The starting design was a 94-residue helical minibinder that lay with its first two helices across the strands and adjoining loops of its target, a DUF3127 domain-containing protein.

Target sequence: MEIIGIIKKLFDVQKFNSGFQKREIVLTTEEPYPQNILVEFIQDKIDLLVNIKPKDKVKIFINLKGREWTNSEGIIKYFNSIQGWKIEHYSRSTKTGDENKTSITSSSLSSDDFDDLPF

Starting binder: SEQARIQFYAEQLGALVEEYVEEFRRAKGPDEVRQVRGEAAYEIGRFFAFVLEEMPGVDKRKVIEAFKKKARERAASHPEAKRIFLEILEGLLQ

Predicted starting complex, target first:
């Protein structure tokens, strides 16, 4: 399963006394109603984030993890997490230096990249 | 009662322990054991956070001691895993 979006935030690595460690990131999806998705990378998967920066467009390969736990009143609570196991920069086609990314020039506005401005 | 609530959650911890005992049995070599340990520590930590949210103000030590007792029981057949669970649980008191 995979998700595509823009890196909004990278949290610091969390290290636990047991030797367990994780790093969380927030991905903003590019859909009509953007979603901010928390994704965690555990243990050695943290190393996949070494070259990832805010505003990068990425594809993240994920596993959905879920738990249900019952409180003492018999109410069942659900806990979901999204674990990343692979991540890659997601570039538009023709990202070579030999052409404008989205410039479809038919003399329209050549202002051009405003849809994709990272801020 | 508080003690009855703690025991109720200890039973659920016991189920988590049994799950990871089986994962430890399937682990081949030190790298896989380390992976399973990390996953167990994460899930046990999440469960403990859930319990603390459900029982605000509860004495953490009482909860962890009940969890340790349950882990000793449910991991009795796997001494290495048992040791790892006890280390994880003691770490949550830090």
């Amino acid at each position: 399963m995979e998700i595509i979006g823009i890196i909004k935030k990278l949290f610091d690595v969390q290290k636990f006394n047991s030797g367990f460690q994780k790093r969380e990131i927030v991905l903003t999806t590019e859909e009509p109603y953007p979603q901010n998705i928390l994704v965690e990378f555990i243990q050695d998967k943290i190393d996949l984030l070494v070259n990832i920066k805010p505003k990068d467009k990425v594809k993240i390969f994920i596993n959905l993890k879920g738990r249900e736990w019952t409180n003492s009143e018999g109410i069942i609570k659900y806990f979901n997490s999204i674990q990343g196991w692979k991540i890659e920069h997601y570039s538009r086609s023709t990202k070579t230096g030999d052409e404008n990314k989205t410039s479809i020039t038919s003399s329209s506005l050549s202002s051009d990249d405003f849809d994709d401005l990272p801020f | 009662s508080e003690q009855a609530r703690i025991q109720f959650y200890a039973e659920q911890l016991g189920a988590l322990v049994e799950e990871y005992v089986e994962e430890f049995r399937r682990a081949k070599g030190p790298d896989e054991v380390r992976q399973v340990r990390g996953e167990a520590a994460y899930e046990i930590g999440r469960f403990f956070a859930f319990v603390l949210e459900e029982m605000p103000g509860v004495d953490k030590r009482k909860v962890i001691e009940a969890f340790k007792k349950k882990a000793r029981e449910r991991a009795a057949s796997h001494p290495e895993a048992k040791r790892i669970f006890l280390e994880i649980l003691e770490g949550l008191l830090q």

All structures and outcomes here were computed, so they describe predicted interface quality, untested by experiment.

Binder helix 1 ran along target Thr70, Asn71 and Ser72. Helix 2 gathered Arg46, Phe47 and Phe50 around target Trp69 and set Tyr42 against target Phe20 and Glu40. Residues belong to the binder unless marked as the target's.

The first mutant, p.Gln12Ile with p.Phe47Gln, was far inferior to the start by the score. Gln12 had hydrogen-bonded to the backbone of target Thr70, and Phe47 had rested on target Trp69. Isoleucine's side chain cannot hydrogen-bond and glutamine has no ring, but the mutant could not be placed reliably, so either explanation remained conjecture.

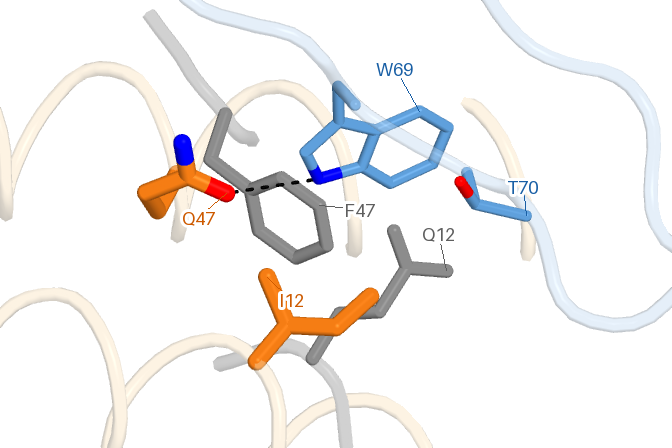
The p.Gln12Ile and p.Phe47Gln sites, with old side chains in gray, new ones in orange, and target Trp69 and Thr70 in blue. Here and below, any dashes link polar atoms that lie close in one sampled model; only those that persist from model to model count as bonds in the text.

Combining p.Phe8Leu, p.Arg25Lys and p.Arg46Glu gave an inferior score. Phe8 had spanned target Thr70 to Ser72, whereas the smaller leucine reached only the serine. Glu46 still lay against target Trp69 despite its reversed charge, and position 25 made no lasting contact in either form. Reduced packing or the charge reversal could have been responsible.

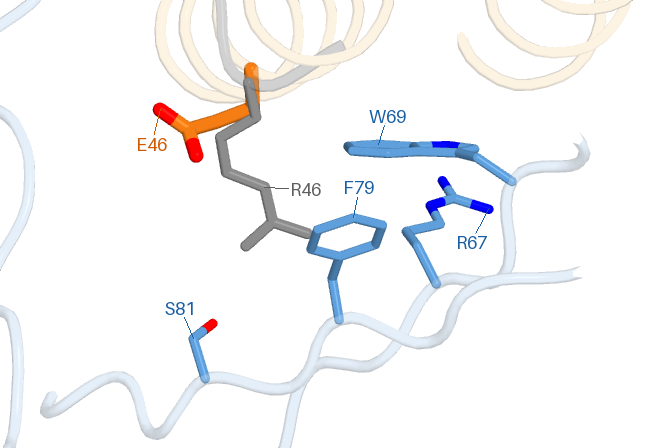
Substitution p.Arg46Glu with target Arg67, Trp69, Phe79 and Ser81.

With p.Arg37Tyr in helix 2, the score was essentially unchanged. Arginine had only grazed target Ser18, and tyrosine found no stable partner, suggesting that this position contributed little.

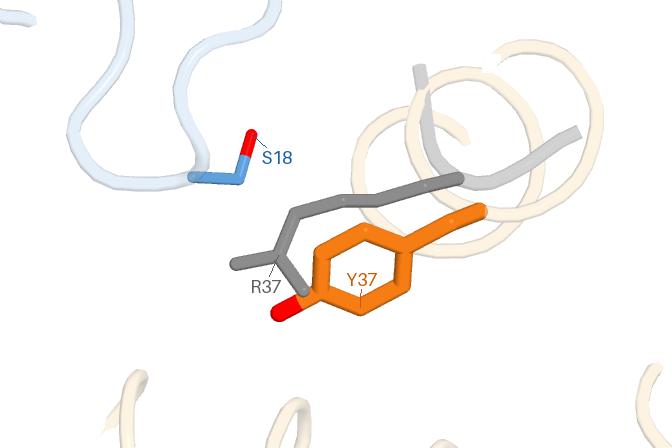
Substitution p.Arg37Tyr and target Ser18.

The p.Tyr42Lys mutant was far superior by the score. Lysine kept the packing against target Phe20 and Glu40, replaced the hydrogen bond to that glutamate with a salt bridge, and added hydrogen bonds to target Ser81 and Gln83. Nearby, Glu39 engaged target Ile42 and Gln83. A hydrocarbon stem with a positive tip apparently suited this partly aromatic, partly acidic site. This mutant became the current lead.

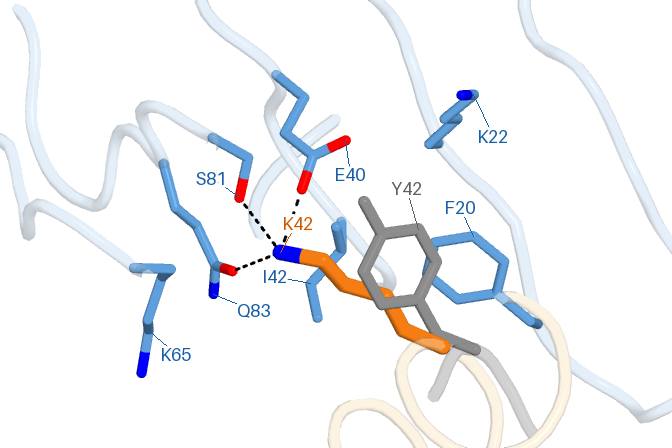
Substitution p.Tyr42Lys among target Phe20, Glu40, Ser81 and Gln83.

Introducing p.Phe50Gln made the design inferior to the current lead. From helix 2, the ring had touched target Trp69, Thr70, Asn71, Lys77 and Phe79. Glutamine kept the aromatic neighbours and hydrogen-bonded to target Lys77, which seemingly did not repay the loss of broad packing.

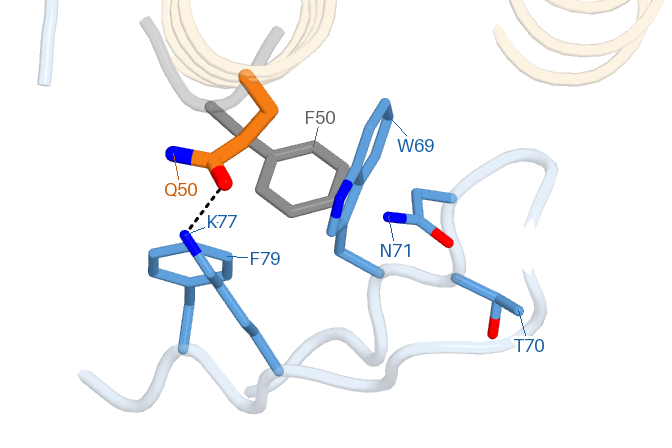
Substitution p.Phe50Gln with target Trp69, Thr70, Asn71, Lys77 and Phe79.

Together, p.Leu16Tyr, p.Phe47Ile and p.Leu92Gln proved far inferior by the score. Tyr16 in helix 1 pressed more closely on target Arg67 and Trp69 and bonded to the backbone of target Glu68. Ile47 still met target Trp69, but Gln92 in helix 4 largely gave up leucine's contact with target Ser18. The cost could not be assigned to one substitution.

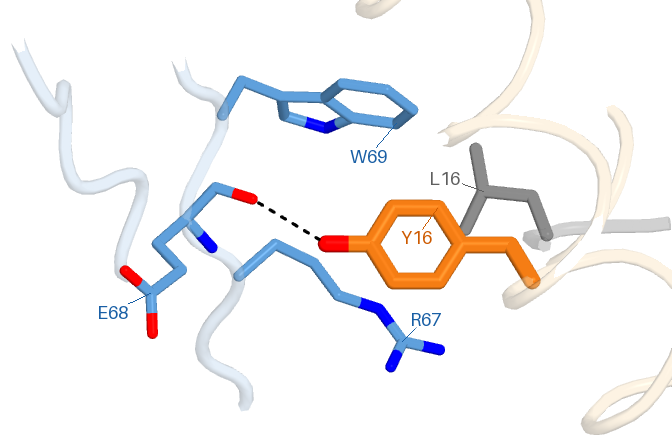
Substitution p.Leu16Tyr beside target Arg67, Glu68 and Trp69.

A mutant carrying p.Arg37Trp, p.Glu39Val and p.Glu54Pro was also far inferior. Trp37 stayed peripheral, while Val39 lost the hydrogen bond to target Gln83. Pro54 gave up a hydrogen bond to target Asn71 and a salt bridge to target Lys77, although Glu53 took over the latter. Proline, lacking a backbone amide hydrogen, may also have disturbed helix 2.

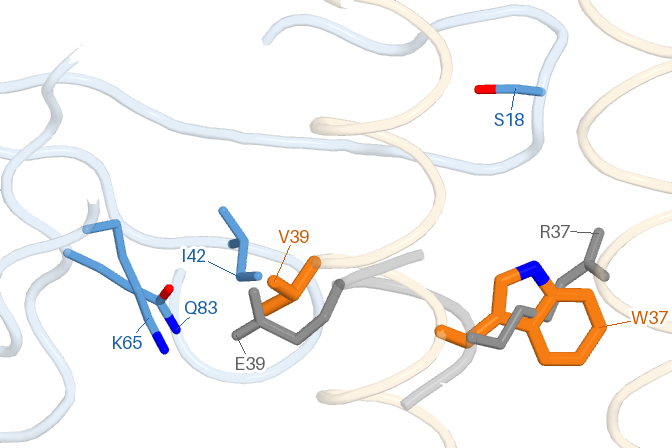
Substitutions p.Glu39Val and p.Arg37Trp with target Ser18, Ile42, Lys65 and Gln83.

Pairing p.Lys42Tyr with p.Arg46Glu produced a greatly inferior score. The salt bridge to target Glu40 reverted to a hydrogen bond, and the bonds to target Ser81 and Gln83 disappeared. Glu46 touched target Arg67 as well as Trp69. Given the earlier single substitution at position 42, the reversion probably explained much of the decline.

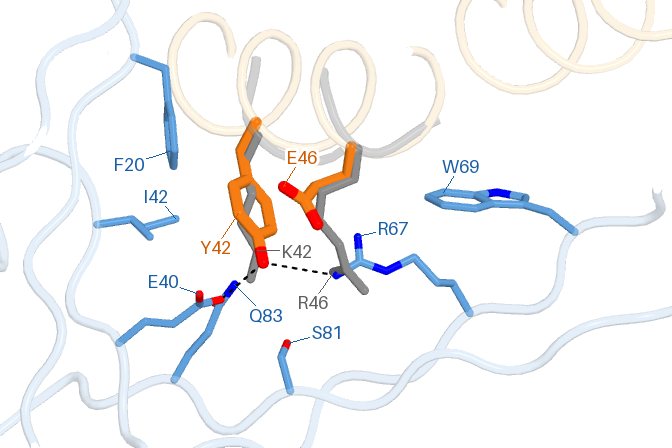
Substitutions p.Lys42Tyr and p.Arg46Glu with target Phe20, Glu40, Arg67 and Trp69.

For p.Arg5Lys, p.Gln12Phe and p.Lys42Glu, the result was far inferior by the score. Arg5 and Gln12 had hydrogen-bonded to target Ser72 and Thr70, respectively. No trustworthy arrangement of the complex emerged, so repulsion between Glu42 and target Glu40 was only a plausible contributor.

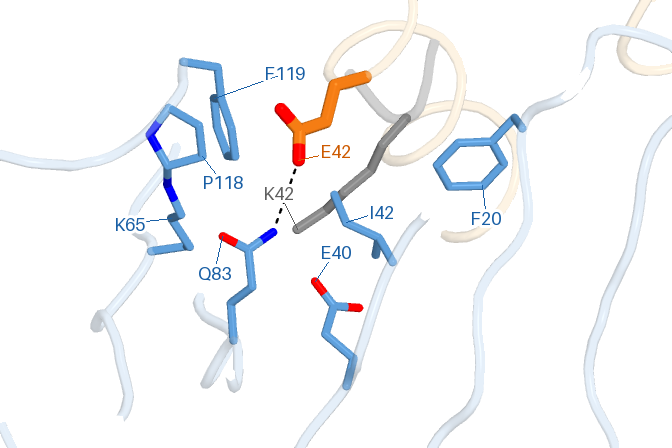
Substitution p.Lys42Glu with target Phe20, Glu40, Lys65 and Gln83.

The single substitution p.Gly91His, in helix 4, was inferior to the current lead. Histidine settled against target Asn17 and Ser18, which glycine had hardly reached. However, Gln94 left target Asn17 and Lys42 lost its bond to target Gln83, so the added bulk may have shifted the fit.

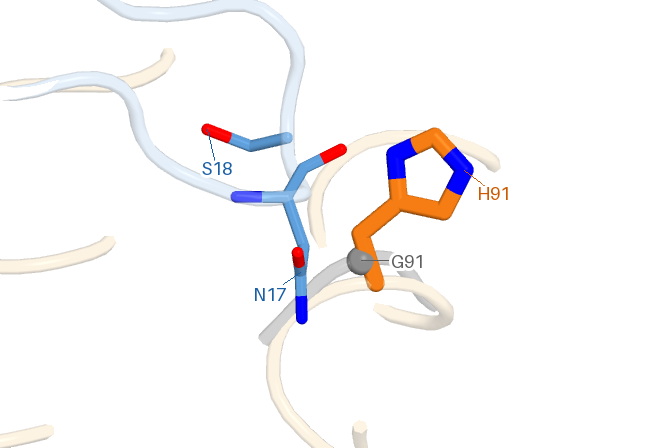
Substitution p.Gly91His beside target Asn17 and Ser18.

When p.Lys42Tyr accompanied p.Gly91Ser, the score was far inferior. Ser91 met target Ser18, and Tyr42 lay against target Phe20, Lys22 and Glu40. Once again, the ring's packing seemed a poor replacement for lysine's salt bridge and hydrogen bonds.

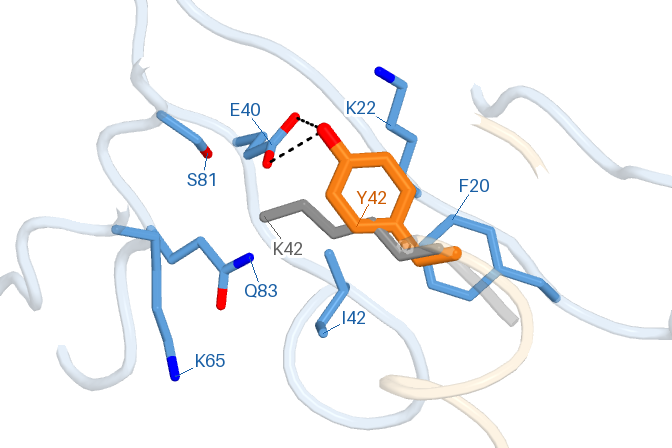
Substitution p.Lys42Tyr among target Phe20, Lys22, Glu40, Ser81 and Gln83.

The combination of p.Glu19Trp, p.Ala41Ile and p.Ile88Leu ranked as far inferior. Trp19 in helix 1 touched target Arg67 but could not keep glutamate's salt bridge. Ile41 in helix 2 stayed on target Phe20, and position 88 in helix 4 lost its faint contact with target Ser18. Lys42 also lost its bonds to target Ser81 and Gln83, perhaps displaced by its larger neighbour.

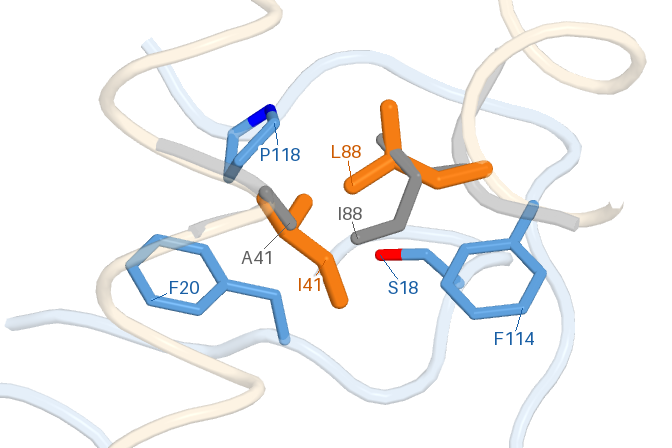
Substitutions p.Ala41Ile and p.Ile88Leu, with the old binder overlaid on the new pose, and target Ser18, Phe20, Phe114 and Pro118.

Changing helix 1 by p.Arg5Leu and p.Tyr9Thr left the design far inferior by the score. Arg5 and Tyr9 had both hydrogen-bonded to target Ser72, with the tyrosine also covering target Asn71. Leucine offered only packing and threonine no persistent contact, which probably loosened this end of the interface.

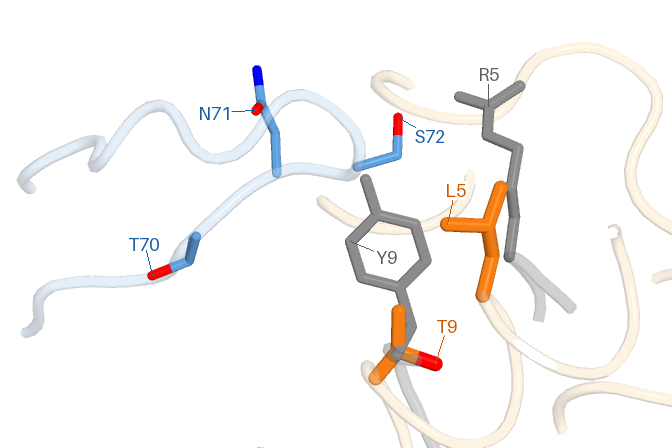
Substitutions p.Tyr9Thr and p.Arg5Leu with target Thr70, Asn71 and Ser72.

The mutant with p.Arg46Met and p.Gly91Asn was superior by the score. Methionine lay on target Trp69 as arginine had, and Asn91, like glycine, only skimmed target Asn17 and Ser18. Elsewhere, Ala41 gained packing and a backbone hydrogen bond with target Ser18, while Lys42 lost its bond to target Gln83. A flexible nonpolar chain may have suited the tryptophan, but neither substitution was tested alone. Both passed into the current lead.

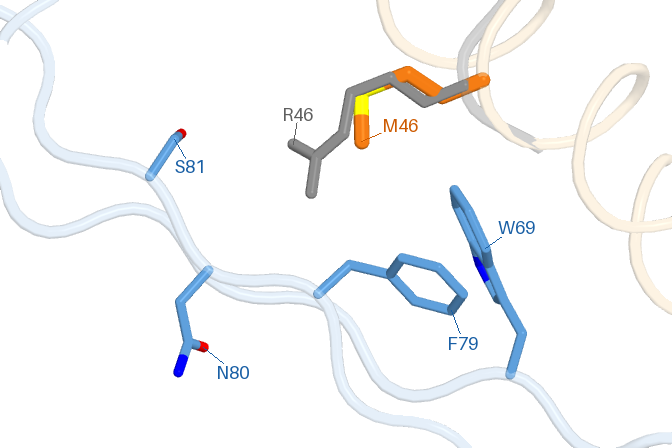
Substitution p.Arg46Met with target Trp69, Phe79, Asn80 and Ser81.

Adding p.Glu43Trp left the score about level with the current lead. Glutamate's salt bridge to target Arg67 gave way to packing across target Lys65, Arg67, Trp69, Phe79 and Ser81, and Lys42 lost its bond to that serine. Gains and losses apparently cancelled, and the substitution was not kept.

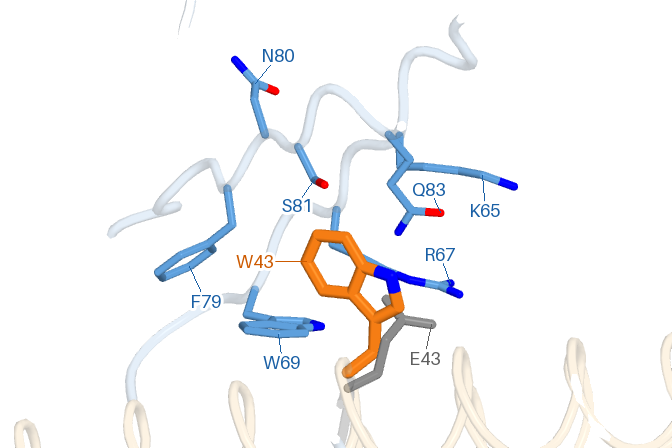
Substitution p.Glu43Trp among target Lys65, Arg67, Trp69, Phe79 and Ser81.

By the score, p.Gly38Tyr with p.Glu39Val was far inferior. Tyr38 in helix 2 leaned on target Gln43, but Val39 lost the bond to target Gln83 and most contact with target Ile42. Arg34 lost a salt bridge to target Asp44, and Ala41 parted from target Ser18. Crowding at position 38, the missing carboxylate at 39, or both may have mattered.

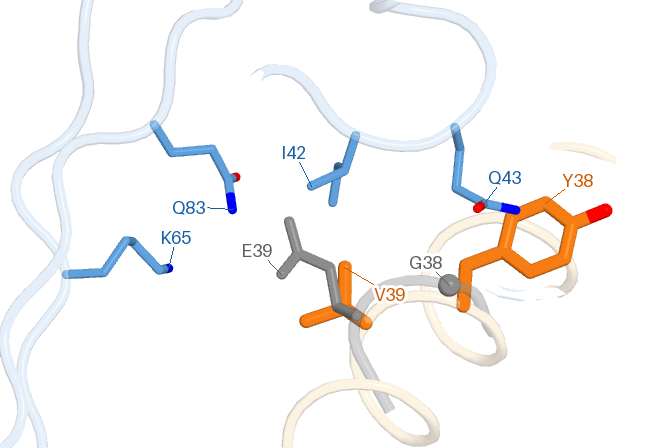
Substitutions p.Gly38Tyr and p.Glu39Val with target Ile42, Gln43, Lys65 and Gln83.

Combining p.Gln35Glu, p.Glu43Asp and p.Leu93Ala gave a superior score. Gln35 in helix 2 had merely brushed the target, whereas glutamate formed a salt bridge with target Lys45. Asp43 preserved the bridge to target Arg67, and position 93 in helix 4 stayed out of contact. Glu39 also paired with target Lys65, and Ile88 settled on target Ser18. Better charge matching was a likely reason, though no substitution was isolated. All three entered the current lead.

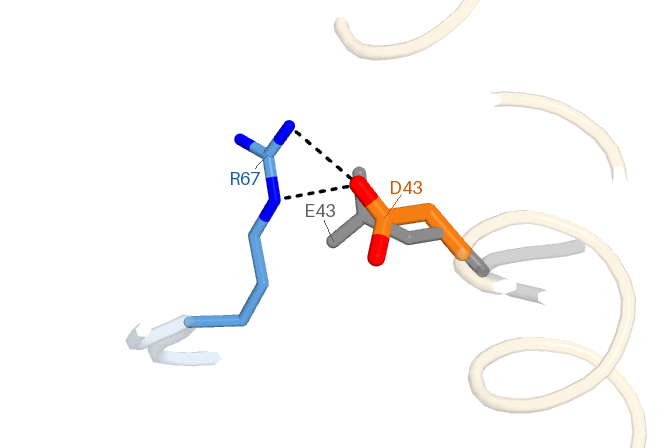
Substitution p.Glu43Asp beside target Arg67.

With p.Arg34Leu, p.Asn91Met and p.Leu92Ala, the design was far inferior by the score. Leu34 in helix 2 forfeited the salt bridge to target Asp44. Met91 and Ala92 both touched target Ser18, but Ala41 and Ile88 no longer packed against it. Either the lost charge pair or this rearrangement could have contributed.

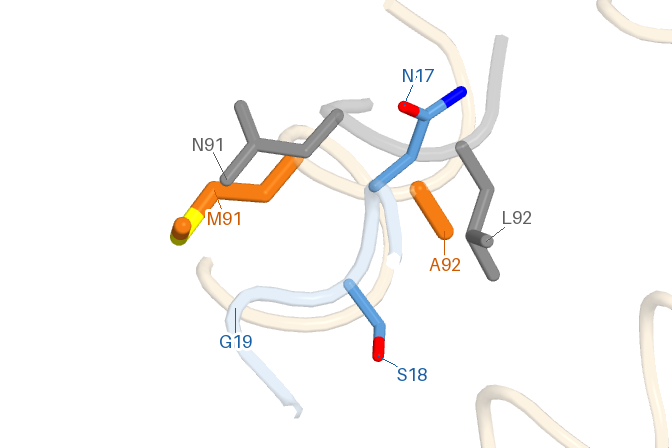
Substitutions p.Asn91Met and p.Leu92Ala with target Asn17, Ser18 and Gly19.

The best design overall carried p.Gln35Glu, p.Tyr42Lys, p.Glu43Asp, p.Arg46Met, p.Gly91Asn and p.Leu93Ala. It was far superior to the start by the score, and its interface was predicted with confidence.

Final binder: SEQARIQFYAEQLGALVEEYVEEFRRAKGPDEVREVRGEAAKDIGMFFAFVLEEMPGVDKRKVIEAFKKKARERAASHPEAKRIFLEILENLAQ

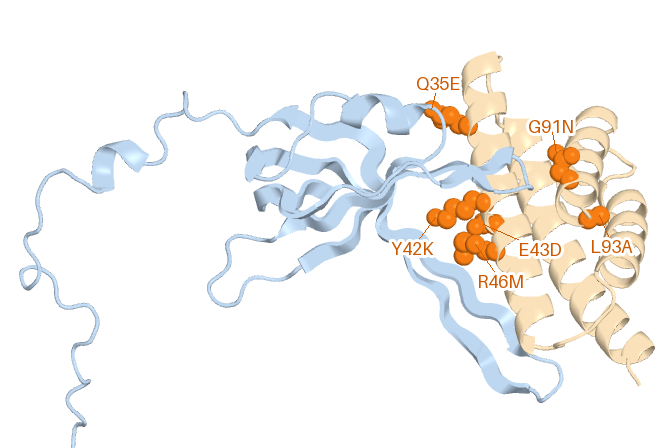
The whole final complex, with the target pale blue, the binder pale orange and side chains that differ from the start as orange spheres.

The predictions favored a helix 2 whose charges complemented the target's. The clearest evidence was for lysine at position 42, facing target Glu40. Around it, the preferred design placed Arg34 opposite target Asp44, and acidic residues at 35, 39 and 43 opposite target Lys45, Lys65 and Arg67, although 43 also tolerated tryptophan. Glu19 reached the same arginine from helix 1.

They also favored nonpolar packing on target Trp69 from Met46, Phe47 and Phe50, with the ring at 50 the best supported. Along target Thr70 to Ser72, they preferred aromatic residues at 8 and 9 and hydrogen-bonding side chains at 5 and 12. The changes to avoid were replacing Lys42 with tyrosine, Phe50 with glutamine or Gly91 with histidine. Combined mutants argued more tentatively against bulk at 38 and 41, glutamate at 42 or 46, valine at 39 and proline at 54.